# An antibody Fv against a Duganella RelE/ParE family toxin

The starting design was an antibody Fv set against a type II toxin-antitoxin system RelE/ParE family toxin from Duganella, or possibly one domain of it. All structures and effects reported here came from computational prediction, and none was measured.

Target sequence: MTWHPDALADVARLHQFLSQSSPAAARRGAAAIIKAANKIIRTPHLGTPCAEFREWPAKFGKRAYVLRYFILDNGDVLITRVWHSREQKPI

Starting design: VH: QVQLQESGPGLVKPSETLSLTCAVSGYSISSGFYWGWIRQPPGKGLEWIGSIFNSRITLYNPSLKSRVTISVDTSKNQFSLKLSSVTAADTAVYYCAGTNPSAISRLNWGQGTLVTVSS VL: QSVLTQPPSVSAAPGQKVTISCSGSSSDLEYYPMSWYQQLPGTAPKRLIYDNSKRPSGIPDRFSGSKSGTSATLGITGLQTGDEADYYCGTGELLLDLVFGGGTKLEIK

A model of the two together, with the target as the first chain:
């Protein structure tokens, strides 16, 4: 599994947002994203198809983060974007 | 291979600002992702100070957040630490660290520089 | 703040095996991979283990790591006098907020 630099920047931004008011919530949010990434590796085809990519919700309280990823020709997973479900979906 | 080297004054007066620079070689800082600072008081353990991601997104240790600024100078291939209002408790060896996106859990460390806070 | 607890010291004779424990206080750390660092006297920390059990190039296989839940273990076999150092566990998947253990001094007697 590989993280695109854009996805890493997304995760850092999301973590920074929560850490300003609650470092503990920021850690739980990061854990939710990592847990979802590990689930994607196990069953990458279960993510919701969307154009040429797939989307996977990472449950976090009563809301979610969303991971966008591709399944590469060799079967590897490339995670390209991460956002909070209340944010505008990235392009 | 990424190589990191700290530089800056070894002695800082109390209440002043500690300022360090990390020179990055063997890799473009704008192509790398994670650049951070860690310190170690003499005879004590490691403490993460803060990090900058993708040259713009900063995360700071909550215990230091009000006094820390980390920034990047891509034209010099360097990043820096500023720690304001220092006291004797800020005496430590300061390390810079970094990694590329594919090796995030594998930090590369500088050699460290001792900064002493004393009158 | 999450705490990683290590024993302050361990000791063993040359040629023996030692394990160093690292226990996390927060359940969120279950999902964070553990790293281990060796710090020889007067030097910067050197990475030994990443992603719980993987070794960087150049690290001999007598160093091993494992993690179960929020607890991790560094194993060192065939101890050499040059292994006398401080050993730190650390966590921070994606390097978001690094947490280090207090360190364990390994004495070779």
């Amino acid at each position: 599994m590989t993280w695109h630099p854009d996805a890493l920047a997304d995760v850092a931004r999301l973590h920074q947002f929560l850490s300003q008011s609650s470092p503990a919530a920021a850690r739980r949010g990061a854990a939710a994203i990592i847990k979802a990434a590990n689930k994607i590796i196990r069953t990458p085809h279960l993510g919701t198809p969307c154009a040429e990519f797939r989307e996977w919700p990472a449950k976090f309280g009563k809301r979610a983060y969303v991971l966008r990823y591709f399944i590469l020709d060799n079967g590897d997973v490339l995670i390209t974007r991460v956002w909070h479900s209340r944010e505008q979906k990235p392009i | 291979q990424v190589q990191l080297q700290e530089s800056g004054p070894g002695l800082v007066k109390p209440s002043e600002t500690l300022s360090l620079t990390c020179a990055v070689s063997g890799y473009s800082i704008s192509s790398g992702f994670y650049w951070g600072w860690i310190r170690q008081p003499p005879g004590k353990g490691l403490e993460w100070i803060g990090s900058i991601f993708n040259s713009r997104i900063t995360l700071y240790n909550p215990s230091l957040k009000s006094r820390v600024t980390i920034s990047v100078d891509t034209s010099k291939n360097q990043f820096s630490l500023k720690l304001s209002s220092v006291t004797a408790a800020d005496t430590a060896v300061y390390y810079c660290a970094g990694t590329n996106p594919s090796a995030i859990s594998r930090l590369n460390w500088g050699q460290g520089t001792l900064v002493t806070v004393s009158s | 703040q999450s705490v990683l607890t290590q024993p302050p010291s361990v000791s063993a004779a040359p040629g023996q095996k030692v394990t160093i424990s690292c226990s996390g206080s927060s359940s969120d750390l279950e999902y964070y991979p553990m790293s281990w660092y060796q710090q020889l006297p007067g030097t910067a920390p050197k990475r030994l283990i990443y992603d719980n059990s993987k070794r960087p190039s150049g690290i001999p296989d007598r160093f091993s790591g494992s993690k179960s839940g929020t607890s991790a273990t560094l194993g060192i076999t065939g101890l050499q006098t040059g292994d006398e150092a401080d050993y730190y566990c650390g966590t921070g998947e994606l390097l978001l907020d690094l947490v280090f253990g207090g360190g364990t001094k390994l004495e070779i007697k």

Numbering is sequential along each chain. H: and L: mark the binder's heavy and light chains, and residues without a prefix belong to the target.

The heavy chain lay along a helical stretch from Pro5 to Gln16, with CDR-H1 and CDR-H3 near Leu8 and CDR-H2 over Ala9, Ala12, Arg13, His15 and Gln16. CDR-L1 covered a second helical stretch, from Arg27 to Lys35. CDR-L3 reached both, touching Val11, Ala12, His15 and Ile34, as well as Trp3 in the N-terminal loop. Each candidate was made from the best design so far, called the template.

## CDR-L1 and the heavy-chain loops

Against the target, the L:p.Tyr31Trp variant was predicted to perform on par with the template. In CDR-L1, the tyrosine had packed against Ala31 and Lys35 and hydrogen-bonded to Lys35. Tryptophan rested on Ile34 and Lys35 without that bond, and L:Leu96 lost touch with His15. The larger ring seemed to trade one set of interactions for another of similar worth, and the template stayed as it was.

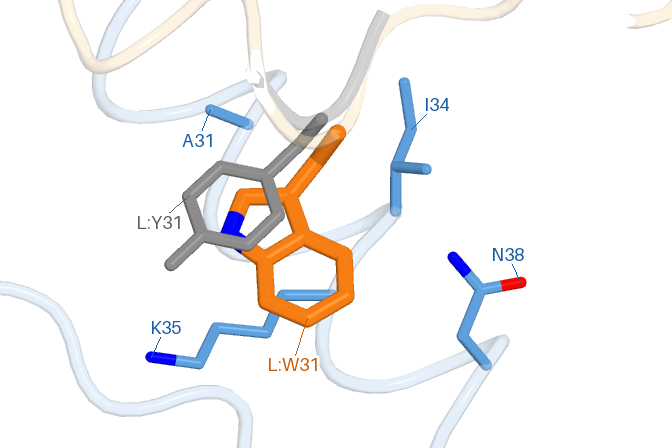
L:p.Tyr31Trp near Ala31, Ile34, Lys35 and Asn38, with the old side chain in gray, the new one in orange and target residues in blue. These views use one predicted model apiece and draw its polar contacts as dashes; only those that persist from model to model count as bonds in the text.

Upon H:p.Ser102Asn, the complex with the target was predicted to form more readily. The CDR-H3 serine had made no stable contact, whereas asparagine packed against Thr2 and Trp3 and hydrogen-bonded to the Trp3 backbone. An amide reaches farther than a serine hydroxyl and suits the exposed peptide groups of a loop. This probably outweighed the packing lost at H:Pro101, H:Ile104 and L:Leu96, perhaps helped by H:Phe53 settling onto Leu8 and Ala9. The candidate became the template.

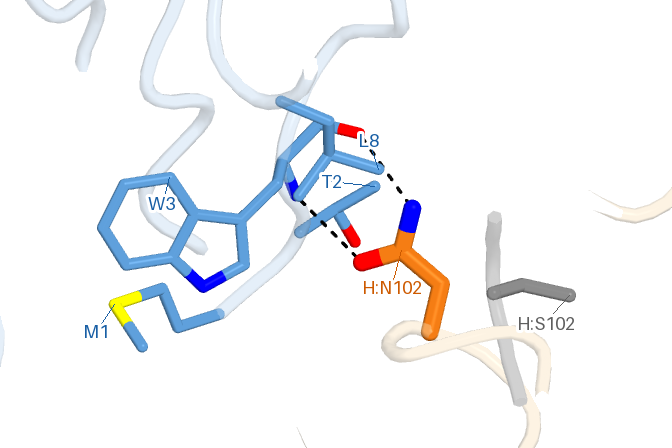
H:p.Ser102Asn beside target Met1, Thr2, Trp3 and Leu8.

With H:p.Leu59Asn + L:p.Tyr32Ile, binding to the target rose, per the model. The CDR-H2 leucine had only packed against His15 and Gln16. Asparagine still lay against Gln16 but also hydrogen-bonded to His15 and to the backbone of Ala12 and Gln16, a good chemical match for this polar patch. In CDR-L1, isoleucine kept only Ala31 from the tyrosine's spread over Arg27, Ala30, Ala31 and Ile34. Elsewhere, H:Tyr34 gained packing and a hydrogen bond at Leu8. Neither replacement was tested alone, so the credit could not be divided, and both were carried forward.

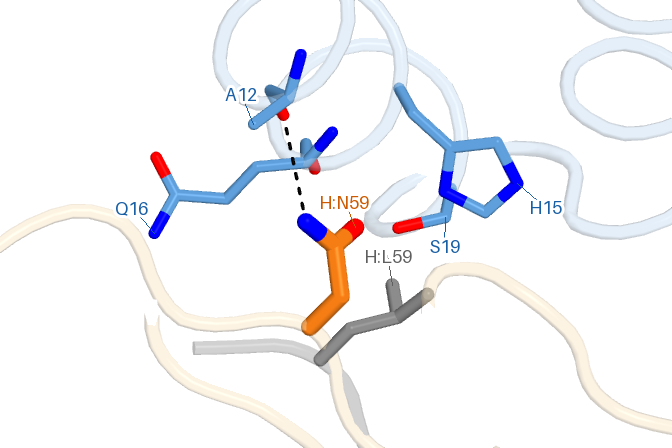
H:p.Leu59Asn beside target Ala12, His15, Gln16 and Ser19.

Against the target, the H:p.Phe53Tyr + H:p.Pro101Leu + H:p.Ala103Pro variant was predicted to outperform the template. Tyrosine preserved the ring's packing on Leu8 and Ala9, and its hydroxyl added a hydrogen bond to the Pro5 backbone. Leucine at H:101 reached Trp3 as well as Leu8, which the proline had already touched. Neither residue at H:103 held a contact, though proline may have stiffened CDR-H3. Across the interface, L:Asp28 gained a salt bridge with Arg28. The three replacements entered the template together, their separate shares unknown.

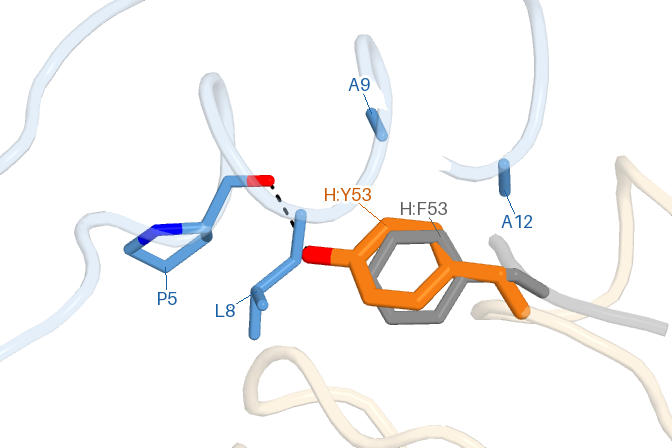
H:p.Phe53Tyr beside target Pro5, Leu8, Ala9 and Ala12.

## CDR-L3 and the margins of the interface

Upon L:p.Leu98Ile, the modelled complex formed far less readily. Neither side chain made a lasting contact from this CDR-L3 position, and the only shift was that L:Asp28 switched its salt bridge from Arg28 to Arg27. The contacts did not explain so large a loss, although branching next to the backbone might have disturbed the loop. Leucine was retained.

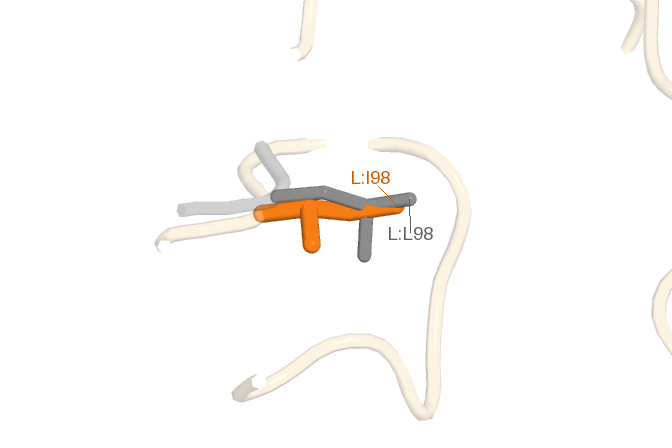
L:p.Leu98Ile, with no target residue close enough to be drawn.

With H:p.Gly32Leu, predicted binding dropped sharply. The CDR-H1 glycine had just grazed Pro5 and Leu8, and the leucine candidate could not be placed reliably, leaving its contacts unknown. There may have been no room for a side chain, or the loop may have needed glycine's backbone freedom. The replacement was discarded.

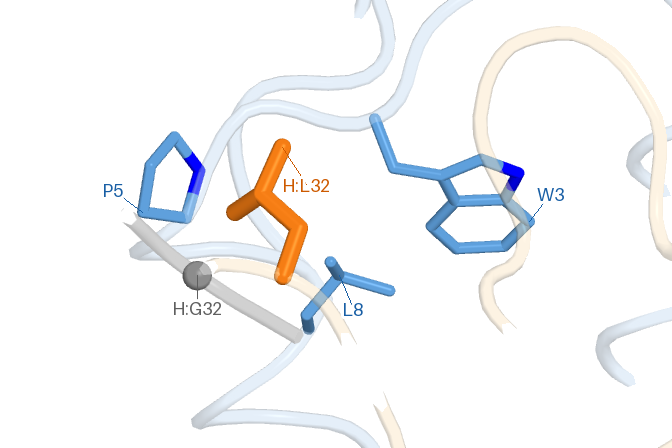
H:p.Gly32Leu beside target Trp3, Pro5 and Leu8.

Against the target, the L:p.Leu94Phe variant performed better than the template in the prediction. By this stage the CDR-L3 leucine touched only Ala30 and Ile34. Phenylalanine kept both and extended to Trp3, Leu8, Val11 and Ile33, so its flat ring apparently filled a hydrophobic pocket shared by the two helical stretches and the N-terminal loop. L:Glu93 also came to rest on Ile34, while H:Leu101 let go of Leu8. This candidate became the template.

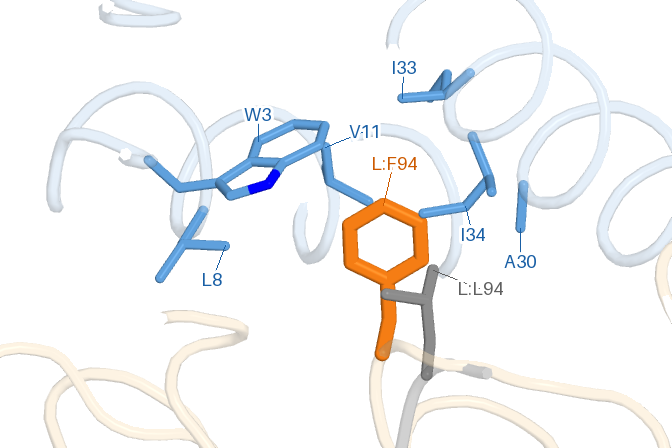
L:p.Leu94Phe among target Trp3, Leu8, Val11, Ala30, Ile33 and Ile34.

Upon H:p.Asn54Val, the complex was expected to form much less readily. Neither residue at this CDR-H2 position had a persistent target contact. However, L:Phe94 lost Trp3 and Ile33, and L:Glu93 lost Ile34, while H:Leu101 regained Leu8. The effect looked indirect: asparagine often supports turns that valine fits poorly, and a reshaped loop could have shifted the whole Fv. Asparagine stayed.

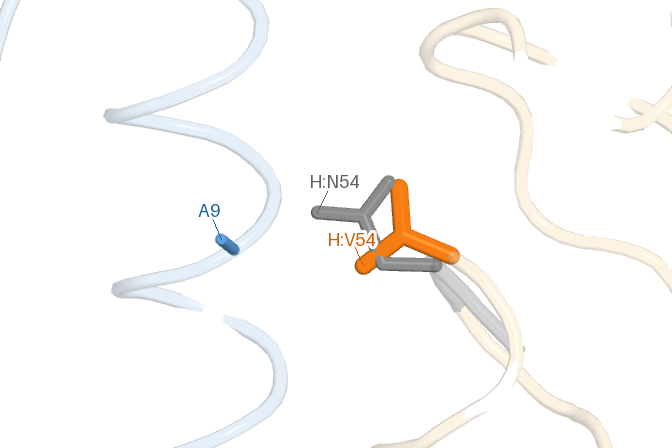
H:p.Asn54Val near target Ala9.

## The hydrophobic pocket and the N-terminal loop

With H:p.Pro103Ile + L:p.Phe94Leu, binding fell steeply, per the model. Position H:103 remained out of contact, and leucine at L:94 held none of the ring's contacts in the pocket. Added packing from H:Leu101 and H:Asn102 did not make up for this. The loss agreed with the earlier single-replacement preference for phenylalanine, but removing the CDR-H3 proline may also have contributed. Neither change was kept.

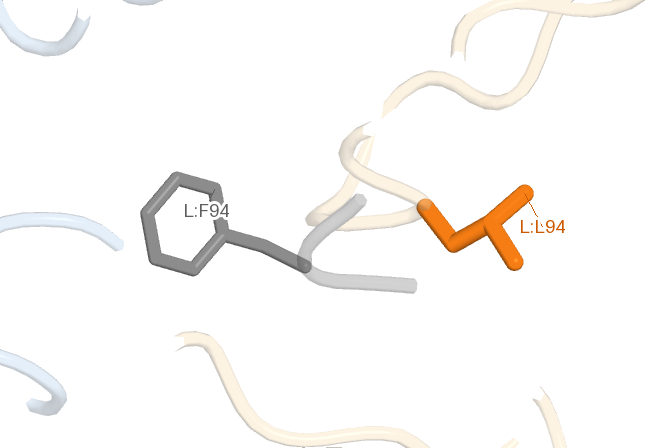
L:p.Phe94Leu, with the old binder laid onto the new pose and no target residue close enough to be drawn.

Against the target, the H:p.Asn102Arg + L:p.Phe94Trp variant was predicted to perform far worse than the template. Arginine merely brushed Thr2 and lacked the asparagine's bond to the Trp3 backbone. Tryptophan kept Val11, Ile33 and Ile34 but missed Trp3, Leu8 and Ala30, as though too broad to sit like phenylalanine. Either replacement could have caused the decline, and the template was unchanged.

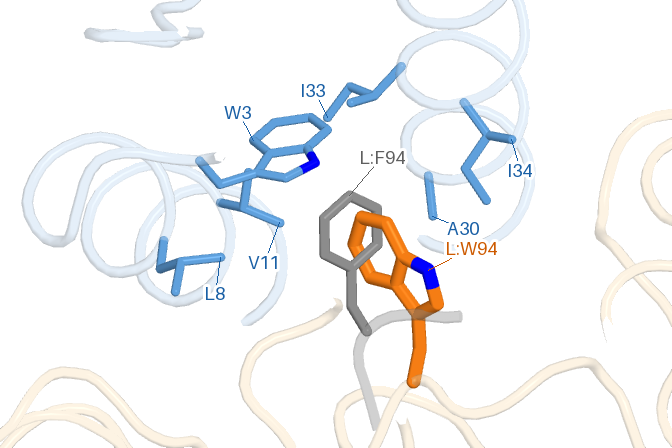
L:p.Phe94Trp among target Trp3, Leu8, Val11, Ala30, Ile33 and Ile34.

## The helix face from Pro5 to Gln16

Upon H:p.Ile57Pro + H:p.Asn102Asp + L:p.Asp97Ser, the predicted complex formed far less readily. The CDR-H2 isoleucine had covered Ala9, Ala12, Arg13 and Gln16, but proline offered only a backbone hydrogen bond to Gln16, and nearby H:Asn59 lost its bonds to the target backbone. Aspartate at H:102, lacking the amide's hydrogen-bond donor, no longer held Thr2 or Trp3. Serine at L:97 gave up a salt bridge with Arg27 and only skimmed His15, while L:Asp28 turned from Arg28 to Arg27. With several losses at once, no single cause could be assigned, and the candidate was set aside.

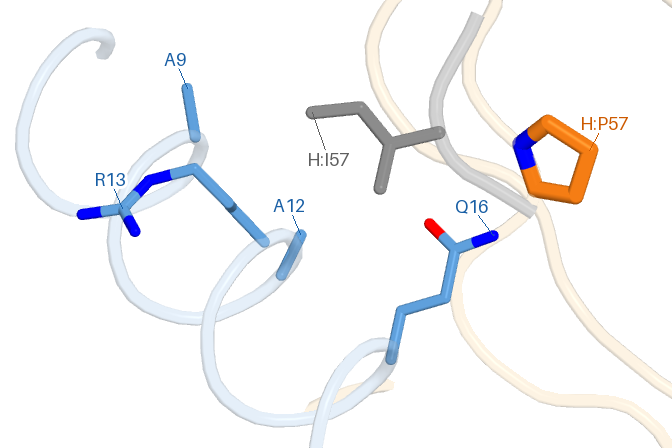
H:p.Ile57Pro beside target Ala9, Ala12, Arg13 and Gln16.

With H:p.Tyr53Glu, modelled binding dropped heavily. Glutamate still touched Leu8 and Ala9 and even reached Ala12, but the hydrogen bond to the Pro5 backbone was gone. A charged carboxylate was probably costly to bury on a nonpolar surface that had accommodated both phenylalanine and tyrosine. Tyrosine was retained.

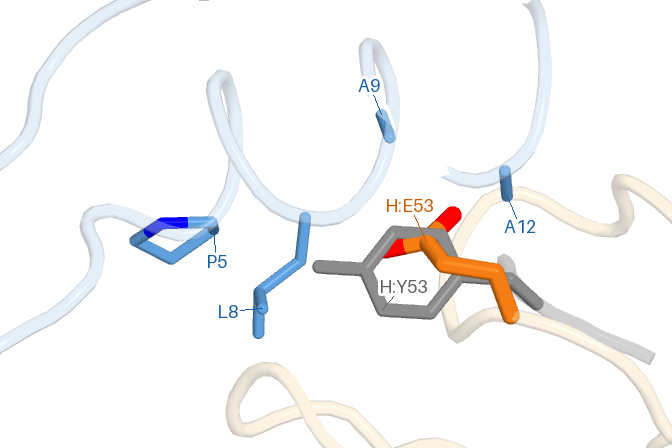
H:p.Tyr53Glu beside target Pro5, Leu8, Ala9 and Ala12.

Against the target, the L:p.Leu96Thr variant was computed to perform about as well as the template. The smaller, more polar threonine kept this CDR-L3 position on Ala12 and His15 and gave up Val11. That contact seemed to matter little, perhaps because L:Phe94 also covered Val11. With no gain, the template kept leucine.

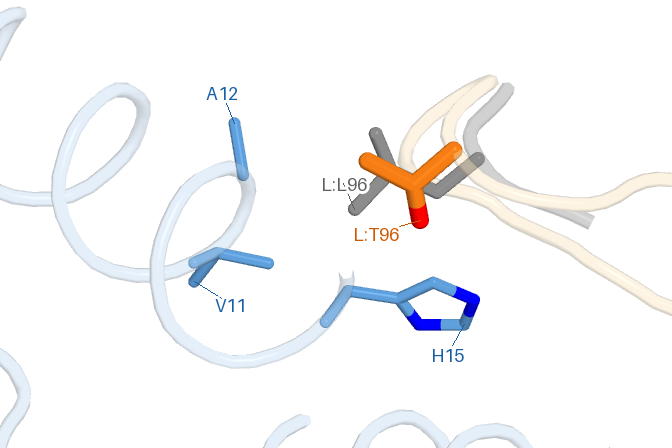
L:p.Leu96Thr beside target Val11, Ala12 and His15.

Upon H:p.Ile57Ala, the complex formed less readily in the model. Alanine reached only Ala12, leaving the isoleucine's packing on Ala9, Arg13 and Gln16 unreplaced. H:Tyr53 picked up Ala12 and H:Thr58 gained a hydrogen bond to Gln16, without offsetting the loss. A larger aliphatic side chain seemed necessary to span these helical turns, and isoleucine stayed.

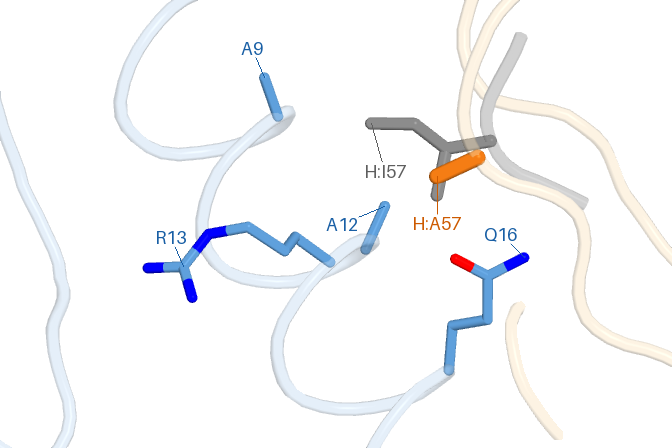
H:p.Ile57Ala beside target Ala9, Ala12, Arg13 and Gln16.

With H:p.Tyr34Asp, binding to the target fell markedly, per the model. The CDR-H1 tyrosine had packed on Leu8 and hydrogen-bonded to its backbone, and the short, charged aspartate did neither. The H:Asn59 bond to Ala12, the L:Pro33 packing on Ala31 and the L:Asp51 bond to Asn38 also disappeared, despite some new packing elsewhere. This suggested that the tyrosine helped seat both chains, and it was retained.

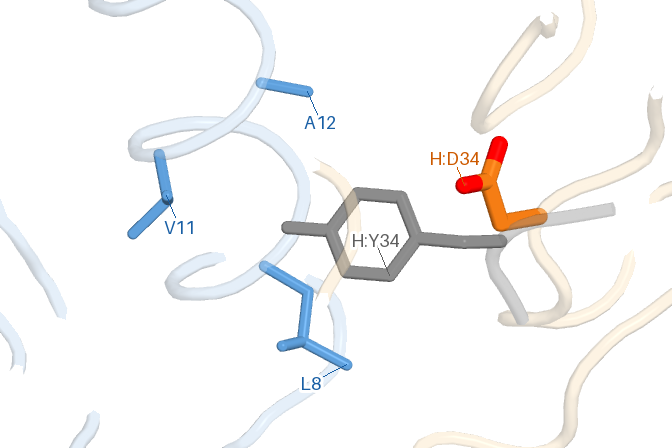
H:p.Tyr34Asp near target Leu8, Val11 and Ala12.

Against the target, the H:p.Leu101Gln variant was predicted to fall far short of the template. The leucine's packing on Trp3 gave way to a hydrogen bond between the two backbones. H:Asn102 lost its own bond to Trp3, L:Asp28 its salt bridge and L:Phe94 its contact with Ala30, although H:Tyr34 gained contacts at Ala12. The polar glutamine apparently could not substitute for a nonpolar side chain here, and it was not adopted.

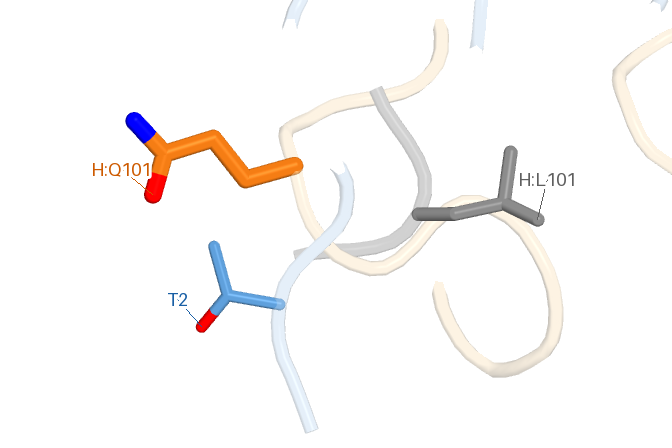
H:p.Leu101Gln near target Thr2, with the old binder laid onto the new pose.

## The final design and the target's preferences

The best design overall was the template established by L:p.Leu94Phe, which also carried H:p.Phe53Tyr + H:p.Leu59Asn + H:p.Pro101Leu + H:p.Ser102Asn + H:p.Ala103Pro + L:p.Tyr32Ile. It was predicted to bind far better than the starting design, and its interface was modelled with confidence.

Final design: VH: QVQLQESGPGLVKPSETLSLTCAVSGYSISSGFYWGWIRQPPGKGLEWIGSIYNSRITNYNPSLKSRVTISVDTSKNQFSLKLSSVTAADTAVYYCAGTNLNPISRLNWGQGTLVTVSS VL: QSVLTQPPSVSAAPGQKVTISCSGSSSDLEYIPMSWYQQLPGTAPKRLIYDNSKRPSGIPDRFSGSKSGTSATLGITGLQTGDEADYYCGTGEFLLDLVFGGGTKLEIK

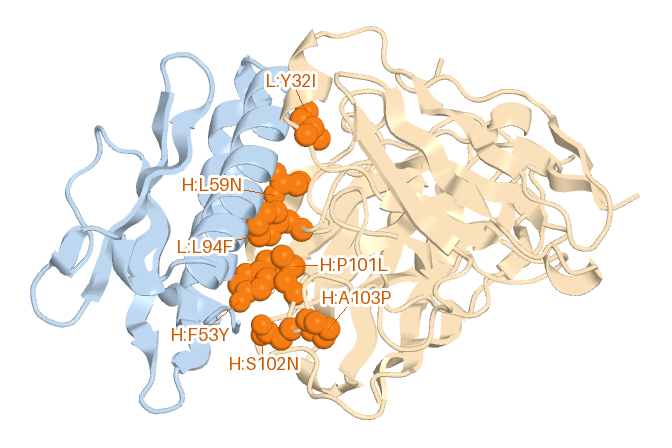
The whole final complex, with the target in pale blue, the binder in pale orange and the side chains that differ from the start as orange spheres.

The predictions favored a hydrophobic center with well-placed hydrogen bonds around it. Phenylalanine suited L:94, in the pocket formed by Trp3, Leu8, Val11, Ala30, Ile33 and Ile34. Tyrosines at H:34 and H:53 combined packing around Leu8 with bonds to the target backbone, isoleucine at H:57 spanned the helix from Ala9 to Gln16, and leucine at H:101 covered Trp3. Short amides suited the polar edges, clearly at H:102 and, on the evidence of a paired replacement, at H:59. Aspartates at L:28 and L:97 met Arg28 and Arg27, though their worth was never isolated.

Positions L:31 and L:96 tolerated the alternatives tried. The predictions argued against acidic residues at H:34 and H:53, glutamine at H:101 and a small side chain at H:57. They also favored leaving H:Gly32, H:Asn54 and L:Leu98 alone, even though these residues made little or no contact with the target.